The target is the ThiamineS protein from Arcanobacterium.

Target sequence: MVTVIVRYFAGVAESAGVSEETLQVEAGAALADVIAILVERHGEMFGMDLAVCALMVNGQRFNEHDVLPEALTVEIDALPPFAGG

Starting binder sequence: DSEIVKILKRAYEFLKEILENHRDEMSEENVRIIEAFVKLIKRAIENKVDDEDMKFILELLKQFLDYLEKSDEDNEFVKLFKEFFAYEEKASQ

The predicted pose of the binder on its target:
């Protein structure tokens, strides 16, 4: 199991109702697996807001199909376009 | 260190200074965003992410500055943000 810490920036934090949360995923999980859990937790409107975010995994930009690094803890930052983004 | 790594290291220290000295000038939302940038930049440097990802982080920080300028141009911390990016642009020429 991998502990994933997700941090939300700006308006996506408002959609989630929290600025940070954690979840557990199996080793070998893809970013898409994390996204699915988060959308289930927070609903479809949050999912639309999350879909426009850049997702940075341990500081690196990831795509949905990318497999999370093998570590005990993985950190994800969700960054929406700011203002005119 | 590459040029972008040096710029991000300076940005990290600058954002920490803003949080230490100008917290009272900012909304709770803006404080949280700056704190998140500090953590993101630290992770990017520690994990030695490539220059394209580091440039992307800096671009996002510039977008945040543009957002701040539209909301309150007279605020001291916004002025300091503008000066930071003006200096970094000149130094990279």
């Amino acid at each position: 199991m991998v502990t994933v810490i997700v941090r939300y920036f700006a308006g996506v934090a408002e959609s989630a109702g929290v600025s940070e949360e954690t979840l557990q995923v199996e080793a070998g999980a893809a970013l898409a697996d994390v996204i699915a859990i988060l959308v289930e937790r927070h609903g479809e409107m949050f999912g639309m807001d999350l879909a426009v975010c850049a997702l940075m995994v341990n500081g690196q930009r990831f795509n949905e199909h990318d497999v999370l690094p093998e570590a005990l803890t993985v950190e994800i930052d969700a960054l929406p376009p700011f203002a005119g983004g | 260190d590459s040029e972008i790594v040096k710029i991000l290291k300076r940005a990290y220290e600058f954002l920490k200074e803003i949080l230490e000295n100008h917290r009272d000038e900012m909304s709770e939302e803006n404080v949280r965003i700056i704190e998140a940038f500090v953590k993101l930049i630290k992770r990017a440097i520690e994990n030695k992410v490539d220059d394209e990802d580091m440039k992307f982080i800096l671009e996002l920080l510039k977008q945040f500055l543009d957002y701040l300028e539209k909301s309150d141009e007279d605020n001291e911390f916004v002025k300091l943000f503008k000066e930071f990016f003006a200096y970094e642009e000149k130094a990279s020429q």

All structures here are computed models, and the effects on binding are predictions that no experiment has tested.

## Step 1: H22M, L40F, E89A

The binder changes H22M, L40F and E89A were predicted to strengthen binding and together gave the new working design. Only position 40, on helix 2, had steady contact with the target. Leucine had rested against the target's M56, D77 and L79, and phenylalanine kept these while also reaching G59. Its broad ring may cover this strand surface better, though the change was not tested alone.

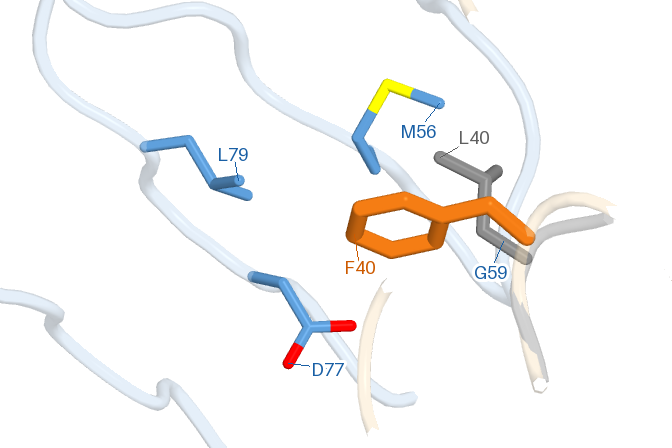
Binder change L40F beside the target's M56, G59, D77 and L79, with the old side chain (overlaid on the new pose) in gray, the new one in orange and target residues in blue. Dashes in these pictures mark polar contacts in a single prediction; the description keeps to bonds found in a majority of the models.

## Step 2: R32E, N47Q, Y67G

R32E, N47Q and Y67G weakened predicted binding sharply and were discarded. No reliable pose emerged. R32 had lain against the target's F9 and hydrogen-bonded to the backbone of Y8 and S19, bonds that a glutamate side chain cannot donate. Glycine also removed the ring that Y67 had set against the target's F82.

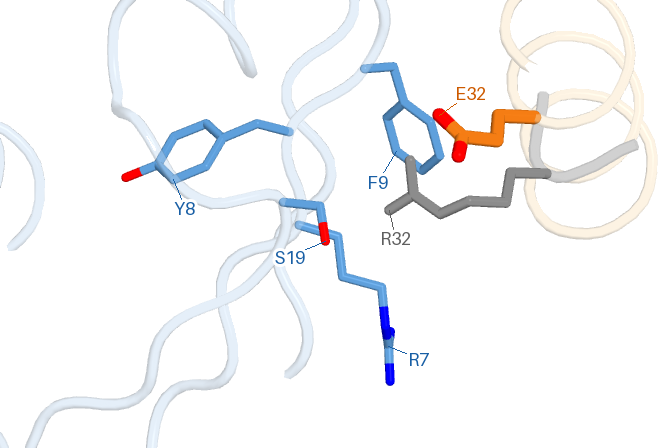
Binder change R32E with the target's R7, Y8, F9 and S19.

## Step 3: A36V, D53S, F64H

With A36V, D53S and F64H, predicted binding was far weaker, so the working design stayed. The binder's placement became too uncertain to read new contacts. Previously A36 had met the target's F9, D53 had grazed R61, and F64 had leaned on F82. A polar histidine may be a poor partner for that last ring.

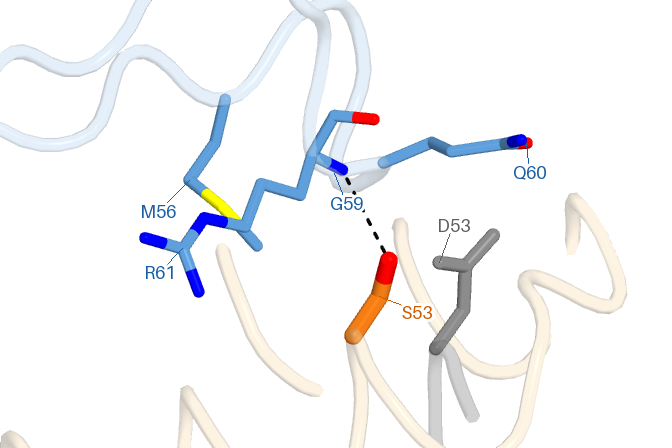
Binder change D53S with the target's M56, G59, Q60 and R61.

## Step 4: R43T, D53W, L60Y

R43T, D53W and L60Y were predicted to weaken binding and were dropped. Threonine lost the arginine's hydrogen bond to the backbone of target N58. On helix 3, tryptophan spread over the target's M56, Q60 and R61, while tyrosine added backbone hydrogen bonds to L79 and P80. However, binder F37 left target L79 and binder F56 left target M56, suggesting that the bulkier residues displaced useful packing.

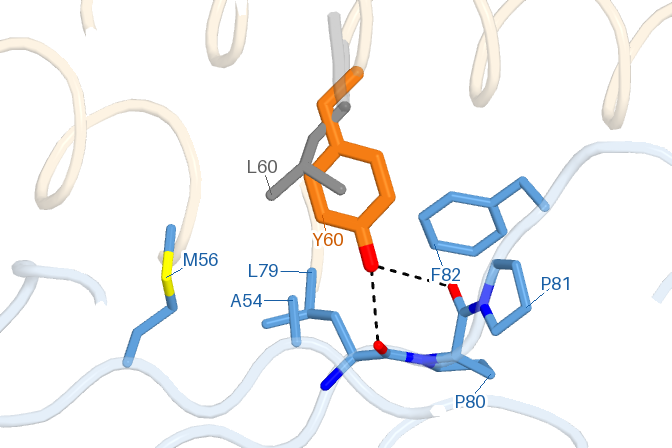
Binder change L60Y with the target's A54, M56, L79, P80, P81 and F82.

## Step 5: D53S, Y67R, K82E

A large weakening of predicted binding followed D53S, Y67R and K82E, and none was kept. Serine found a hydrogen bond to the backbone of target R61, but arginine only brushed the target's F82, where tyrosine had packed. Binder position 82 had no steady contact. The pose shifted and binder R32 lost its hold on the target's Y8 and F9, so the cost may have spread across the interface.

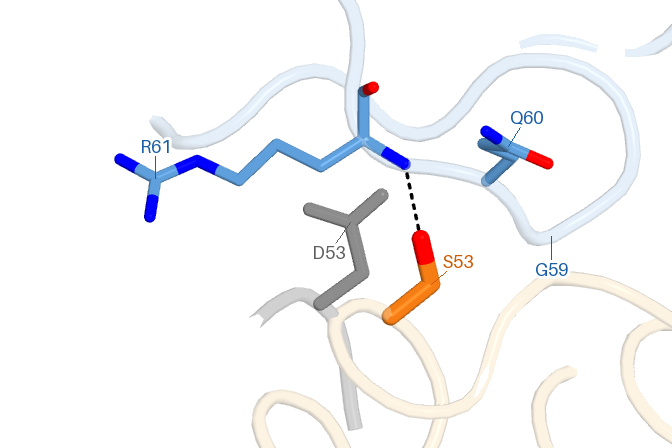
Binder change D53S with the target's G59, Q60 and R61.

## Step 6: L15R, V38I, F40L

The combination of L15R, V38I and F40L weakened binding in the model and was set aside. Restoring leucine gave up the contact with target G59, and binder R32 again slipped from the target's Y8 and F9. This supports phenylalanine at 40, although the other two changes, away from the interface, could have disturbed the binder's own fold.

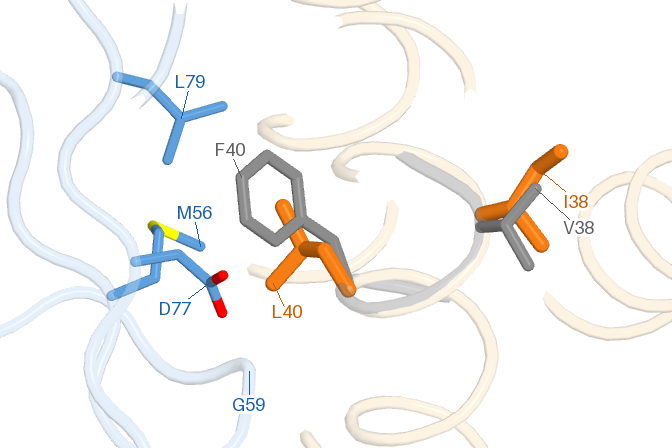
Binder changes F40L and V38I, with the old binder overlaid on the new pose, beside the target's M56, G59, D77 and L79.

## Step 7: I33Q, F40W, Q63K

I33Q, F40W and Q63K were expected to weaken binding severely, leaving the working design in place. The model could not settle on a complex. I33 had sat against the target's F9 and F82, an oily setting for glutamine, and tryptophan may have been too large for the space F40 filled. Q63 had made only glancing contact with the target's P81 and F82.

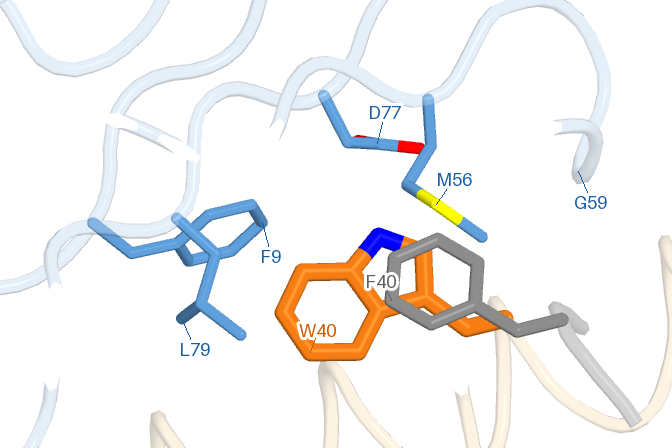
Binder change F40W with the target's F9, M56, G59, D77 and L79.

## Step 8: I7R, E17F, A36L

Predicted binding was essentially unchanged by I7R, E17F and A36L, which were not adopted. The two helix 1 positions made no lasting contact with the target. Leucine at 36 kept alanine's contact with target F9 and extended to D77 and L79, while binder E29 stopped packing against target A10. There was apparently room for a larger side chain, but no net benefit here.

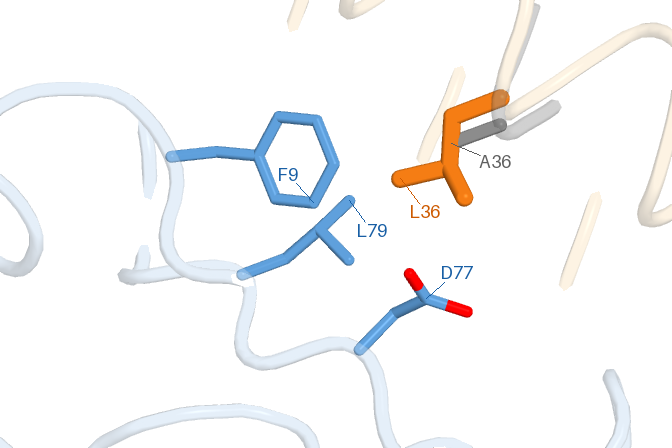
Binder change A36L with the target's F9, D77 and L79.

## Step 9: E29N, N47L, F56D

E29N, N47L and F56D were predicted to weaken binding and went no further. Asparagine at 29 preserved the contacts with target A10, but leucine at 47 lost a hydrogen bond to target Q60. The likeliest cost was at binder position 56, where a ring covering the target's A54, M56 and R61 became a short, charged side chain that scarcely reached R61.

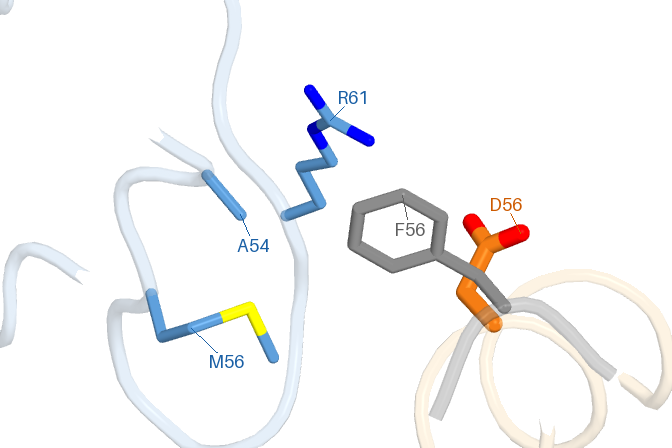
Binder change F56D with the target's A54, M56 and R61.

## Step 10: A36V

A36V alone left predicted binding about the same, and the working design kept its alanine. Valine still met the target's F9 and also reached D77. Being tolerated here, it was probably not the sole cause of the loss in step 3.

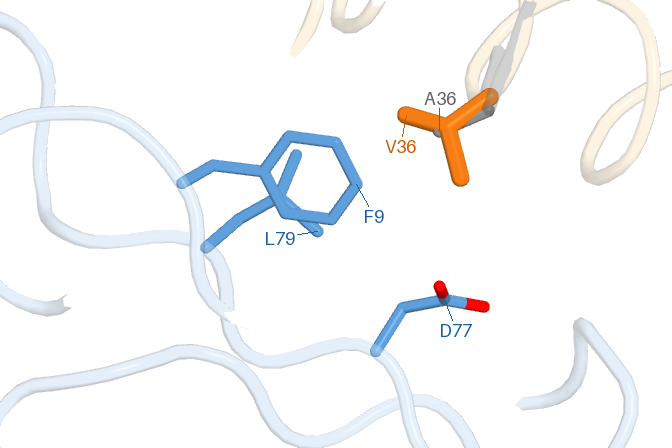
Binder change A36V with the target's F9, D77 and L79.

## Step 11: F37E, I57M, L60Y

Binding was computed to weaken with F37E, I57M and L60Y, so they were not retained. F37 had packed against the target's L79, whereas glutamate only skimmed F9, plausibly because a charge suits this nonpolar patch poorly. Methionine reached target G59 and tyrosine again hydrogen-bonded to the backbone of P80, but binder R32 came away from the target's Y8 and F9.

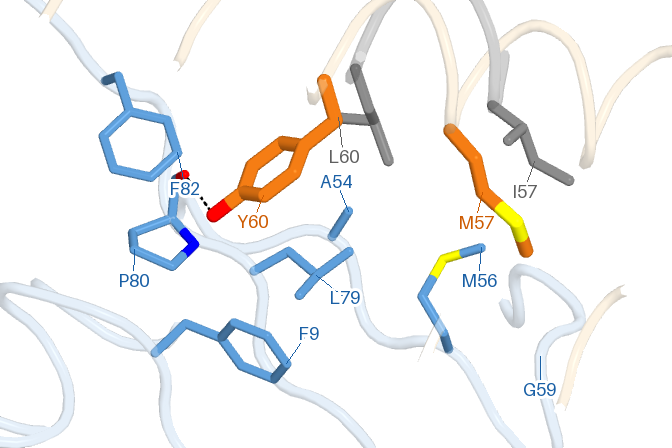
Binder changes L60Y and I57M with the target's F9, A54, M56, G59, L79, P80 and F82.

## Step 12: R43Y, Q63D, V78K

R43Y, Q63D and V78K strengthened predicted binding and were carried into the working design. Tyrosine gave up arginine's backbone hydrogen bond to target N58 and lay against N58 and G59. Where glutamine had made only light contact, aspartate packed against the target's F82 and hydrogen-bonded to the backbone of F82 and A83. A carboxylate accepts bonds from backbone NH groups well, which may account for the gain, though the credit cannot be separated. Position 78 had no steady target contact.

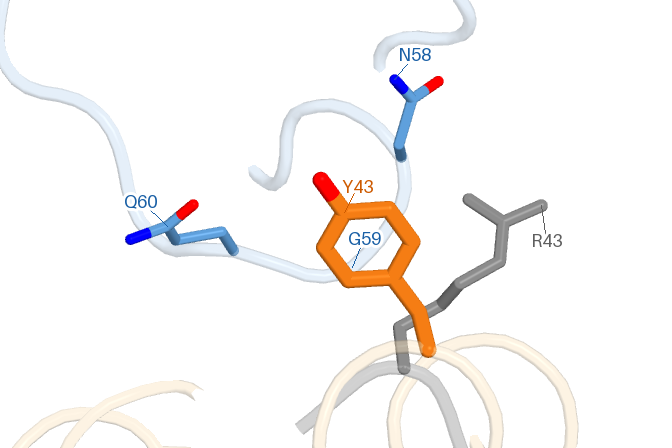
Binder change R43Y with the target's N58, G59 and Q60.

## Step 13: I33V, E52M, F56W

I33V, E52M and F56W weakened modeled binding and were left behind. Valine and tryptophan met the same target residues as their predecessors, while methionine lost a faint contact with target R61. Nearby, binder F37 parted from target F82 and binder D53 lost a hydrogen bond to target Q60. Even conservative changes in size may unsettle neighboring side chains.

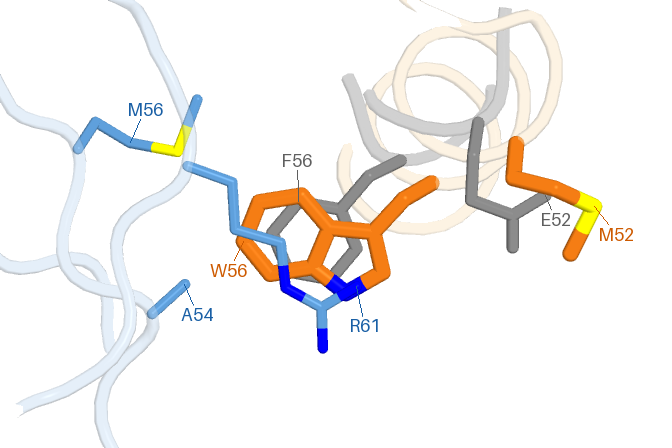
Binder changes F56W and E52M with the target's A54, M56 and R61.

## Step 14: E29K, Y43S, F64Y

E29K, Y43S and F64Y made little difference to predicted binding, and the working design stood. Lysine traded the contacts with target A10 for a salt bridge to E14. Serine hydrogen-bonded to the backbone of target N58, and tyrosine at 64 stayed against target F82. A ring at 43 therefore seemed dispensable, at least in this combination.

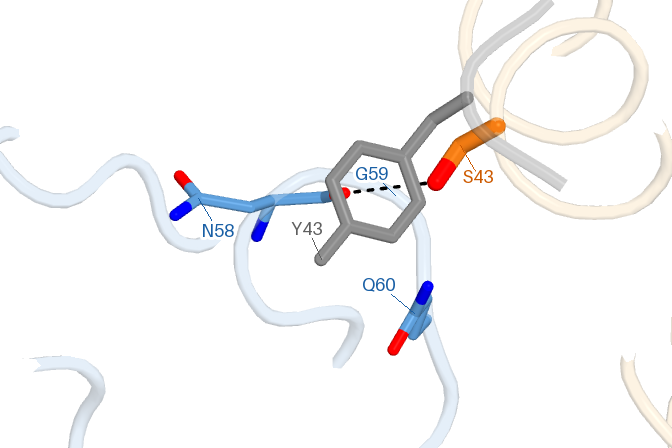
Binder change Y43S with the target's N58, G59 and Q60.

## Step 15: R32Q, Y43H, I57L

The changes R32Q, Y43H and I57L were predicted to weaken binding and were passed over. Histidine hydrogen-bonded to the backbone of target N58, and position 57 remained only lightly engaged. Glutamine at 32 lost the backbone bonds to the target's Y8 and S19 and hardly reached F9. As in step 2, arginine's length and hydrogen-bond donors were probably missed.

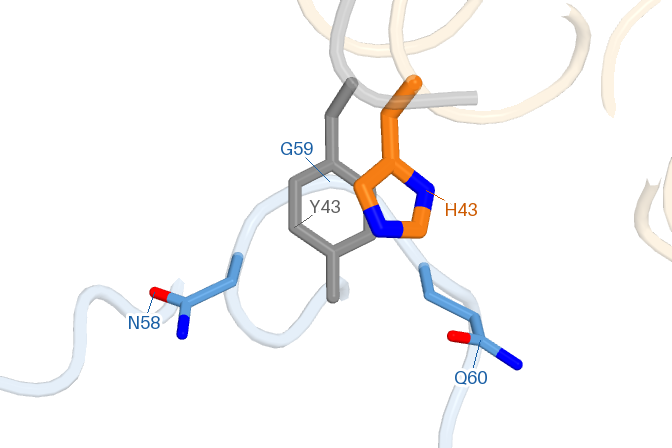
Binder change Y43H with the target's N58, G59 and Q60.

## Step 16: A36V

A36V, now made alongside the step 12 changes, was predicted to strengthen binding and entered the working design. Valine again added the target's D77 to its contact with F9. Binder V49 regained target Q60, while binder Y43 left target G59. Valine's own contacts matched those in step 10, so they do not explain the different outcome, and its benefit may depend on the surrounding sequence.

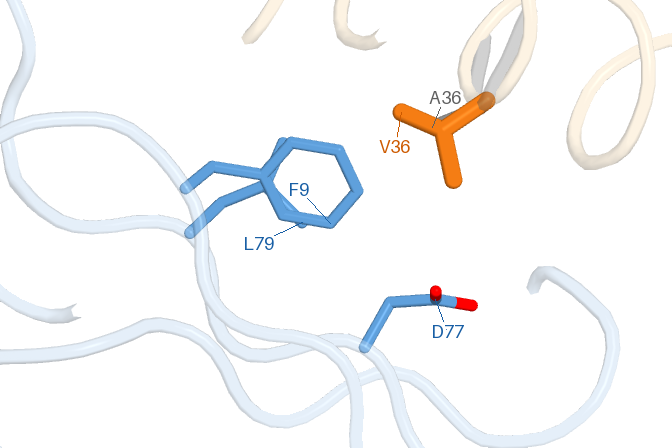
Binder change A36V with the target's F9, D77 and L79.

## Step 17: V36E, I57T, Y67E

Predicted binding weakened greatly with V36E, I57T and Y67E, and all were discarded. No dependable pose was found. Glutamate at 36 would bring a negative charge close to the target's D77, while glutamate at 67 removed a ring that had covered the target's F82 and A83. I57 had been only marginally in contact.

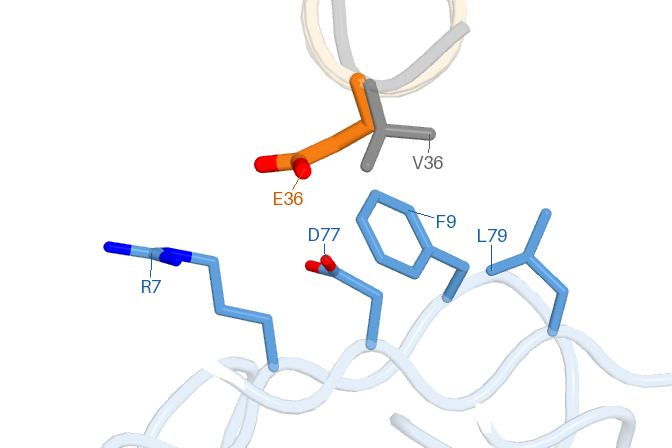
Binder change V36E, overlaid on the earlier design's pose, with the target's R7, F9, D77 and L79.

## The final design

The best design came from step 16 and carried H22M, A36V, L40F, R43Y, Q63D, V78K and E89A. It was predicted to bind far more strongly than the starting binder, with a confidently modeled interface.

Final sequence: DSEIVKILKRAYEFLKEILENMRDEMSEENVRIIEVFVKFIKYAIENKVDDEDMKFILELLKDFLDYLEKSDEDNEFKKLFKEFFAYEAKASQ

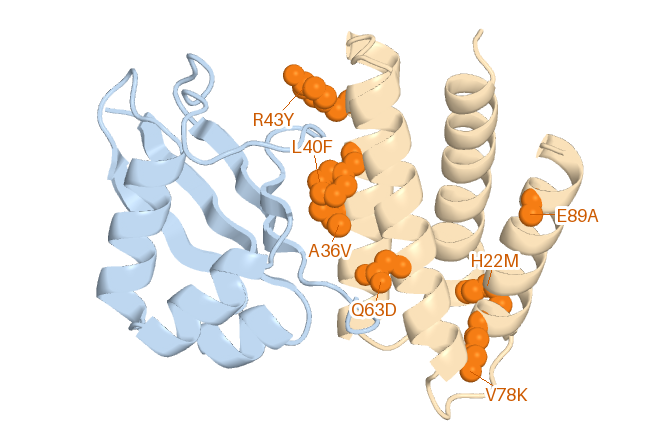
The whole final complex, with the target in pale blue, the binder in pale orange and side chains that differ from the start as orange spheres.

## What the predictions favor

The predictions favored a nonpolar center built from helices 2 and 3, with binder I33, F37, F40 and F56 covering the target's F9, A54, M56, L79 and F82. Phenylalanine was preferred at 40 and 56, and a small hydrophobic residue, valine in the final context, at 36. The target's F82 was best served by aromatic residues at binder positions 64 and 67.

At the edges, the models favored hydrogen bonds to the target's backbone, from binder R32 to Y8 and S19 and from binder D63 to F82 and A83. Positions 29 and 43 appeared more permissive.

The predictions argued against polar or charged residues in the nonpolar center, tryptophan at 40 or 56, tyrosine at 60, and replacing R32, D53 or Y67. Each of these was tested only alongside other changes, so they remain inferences.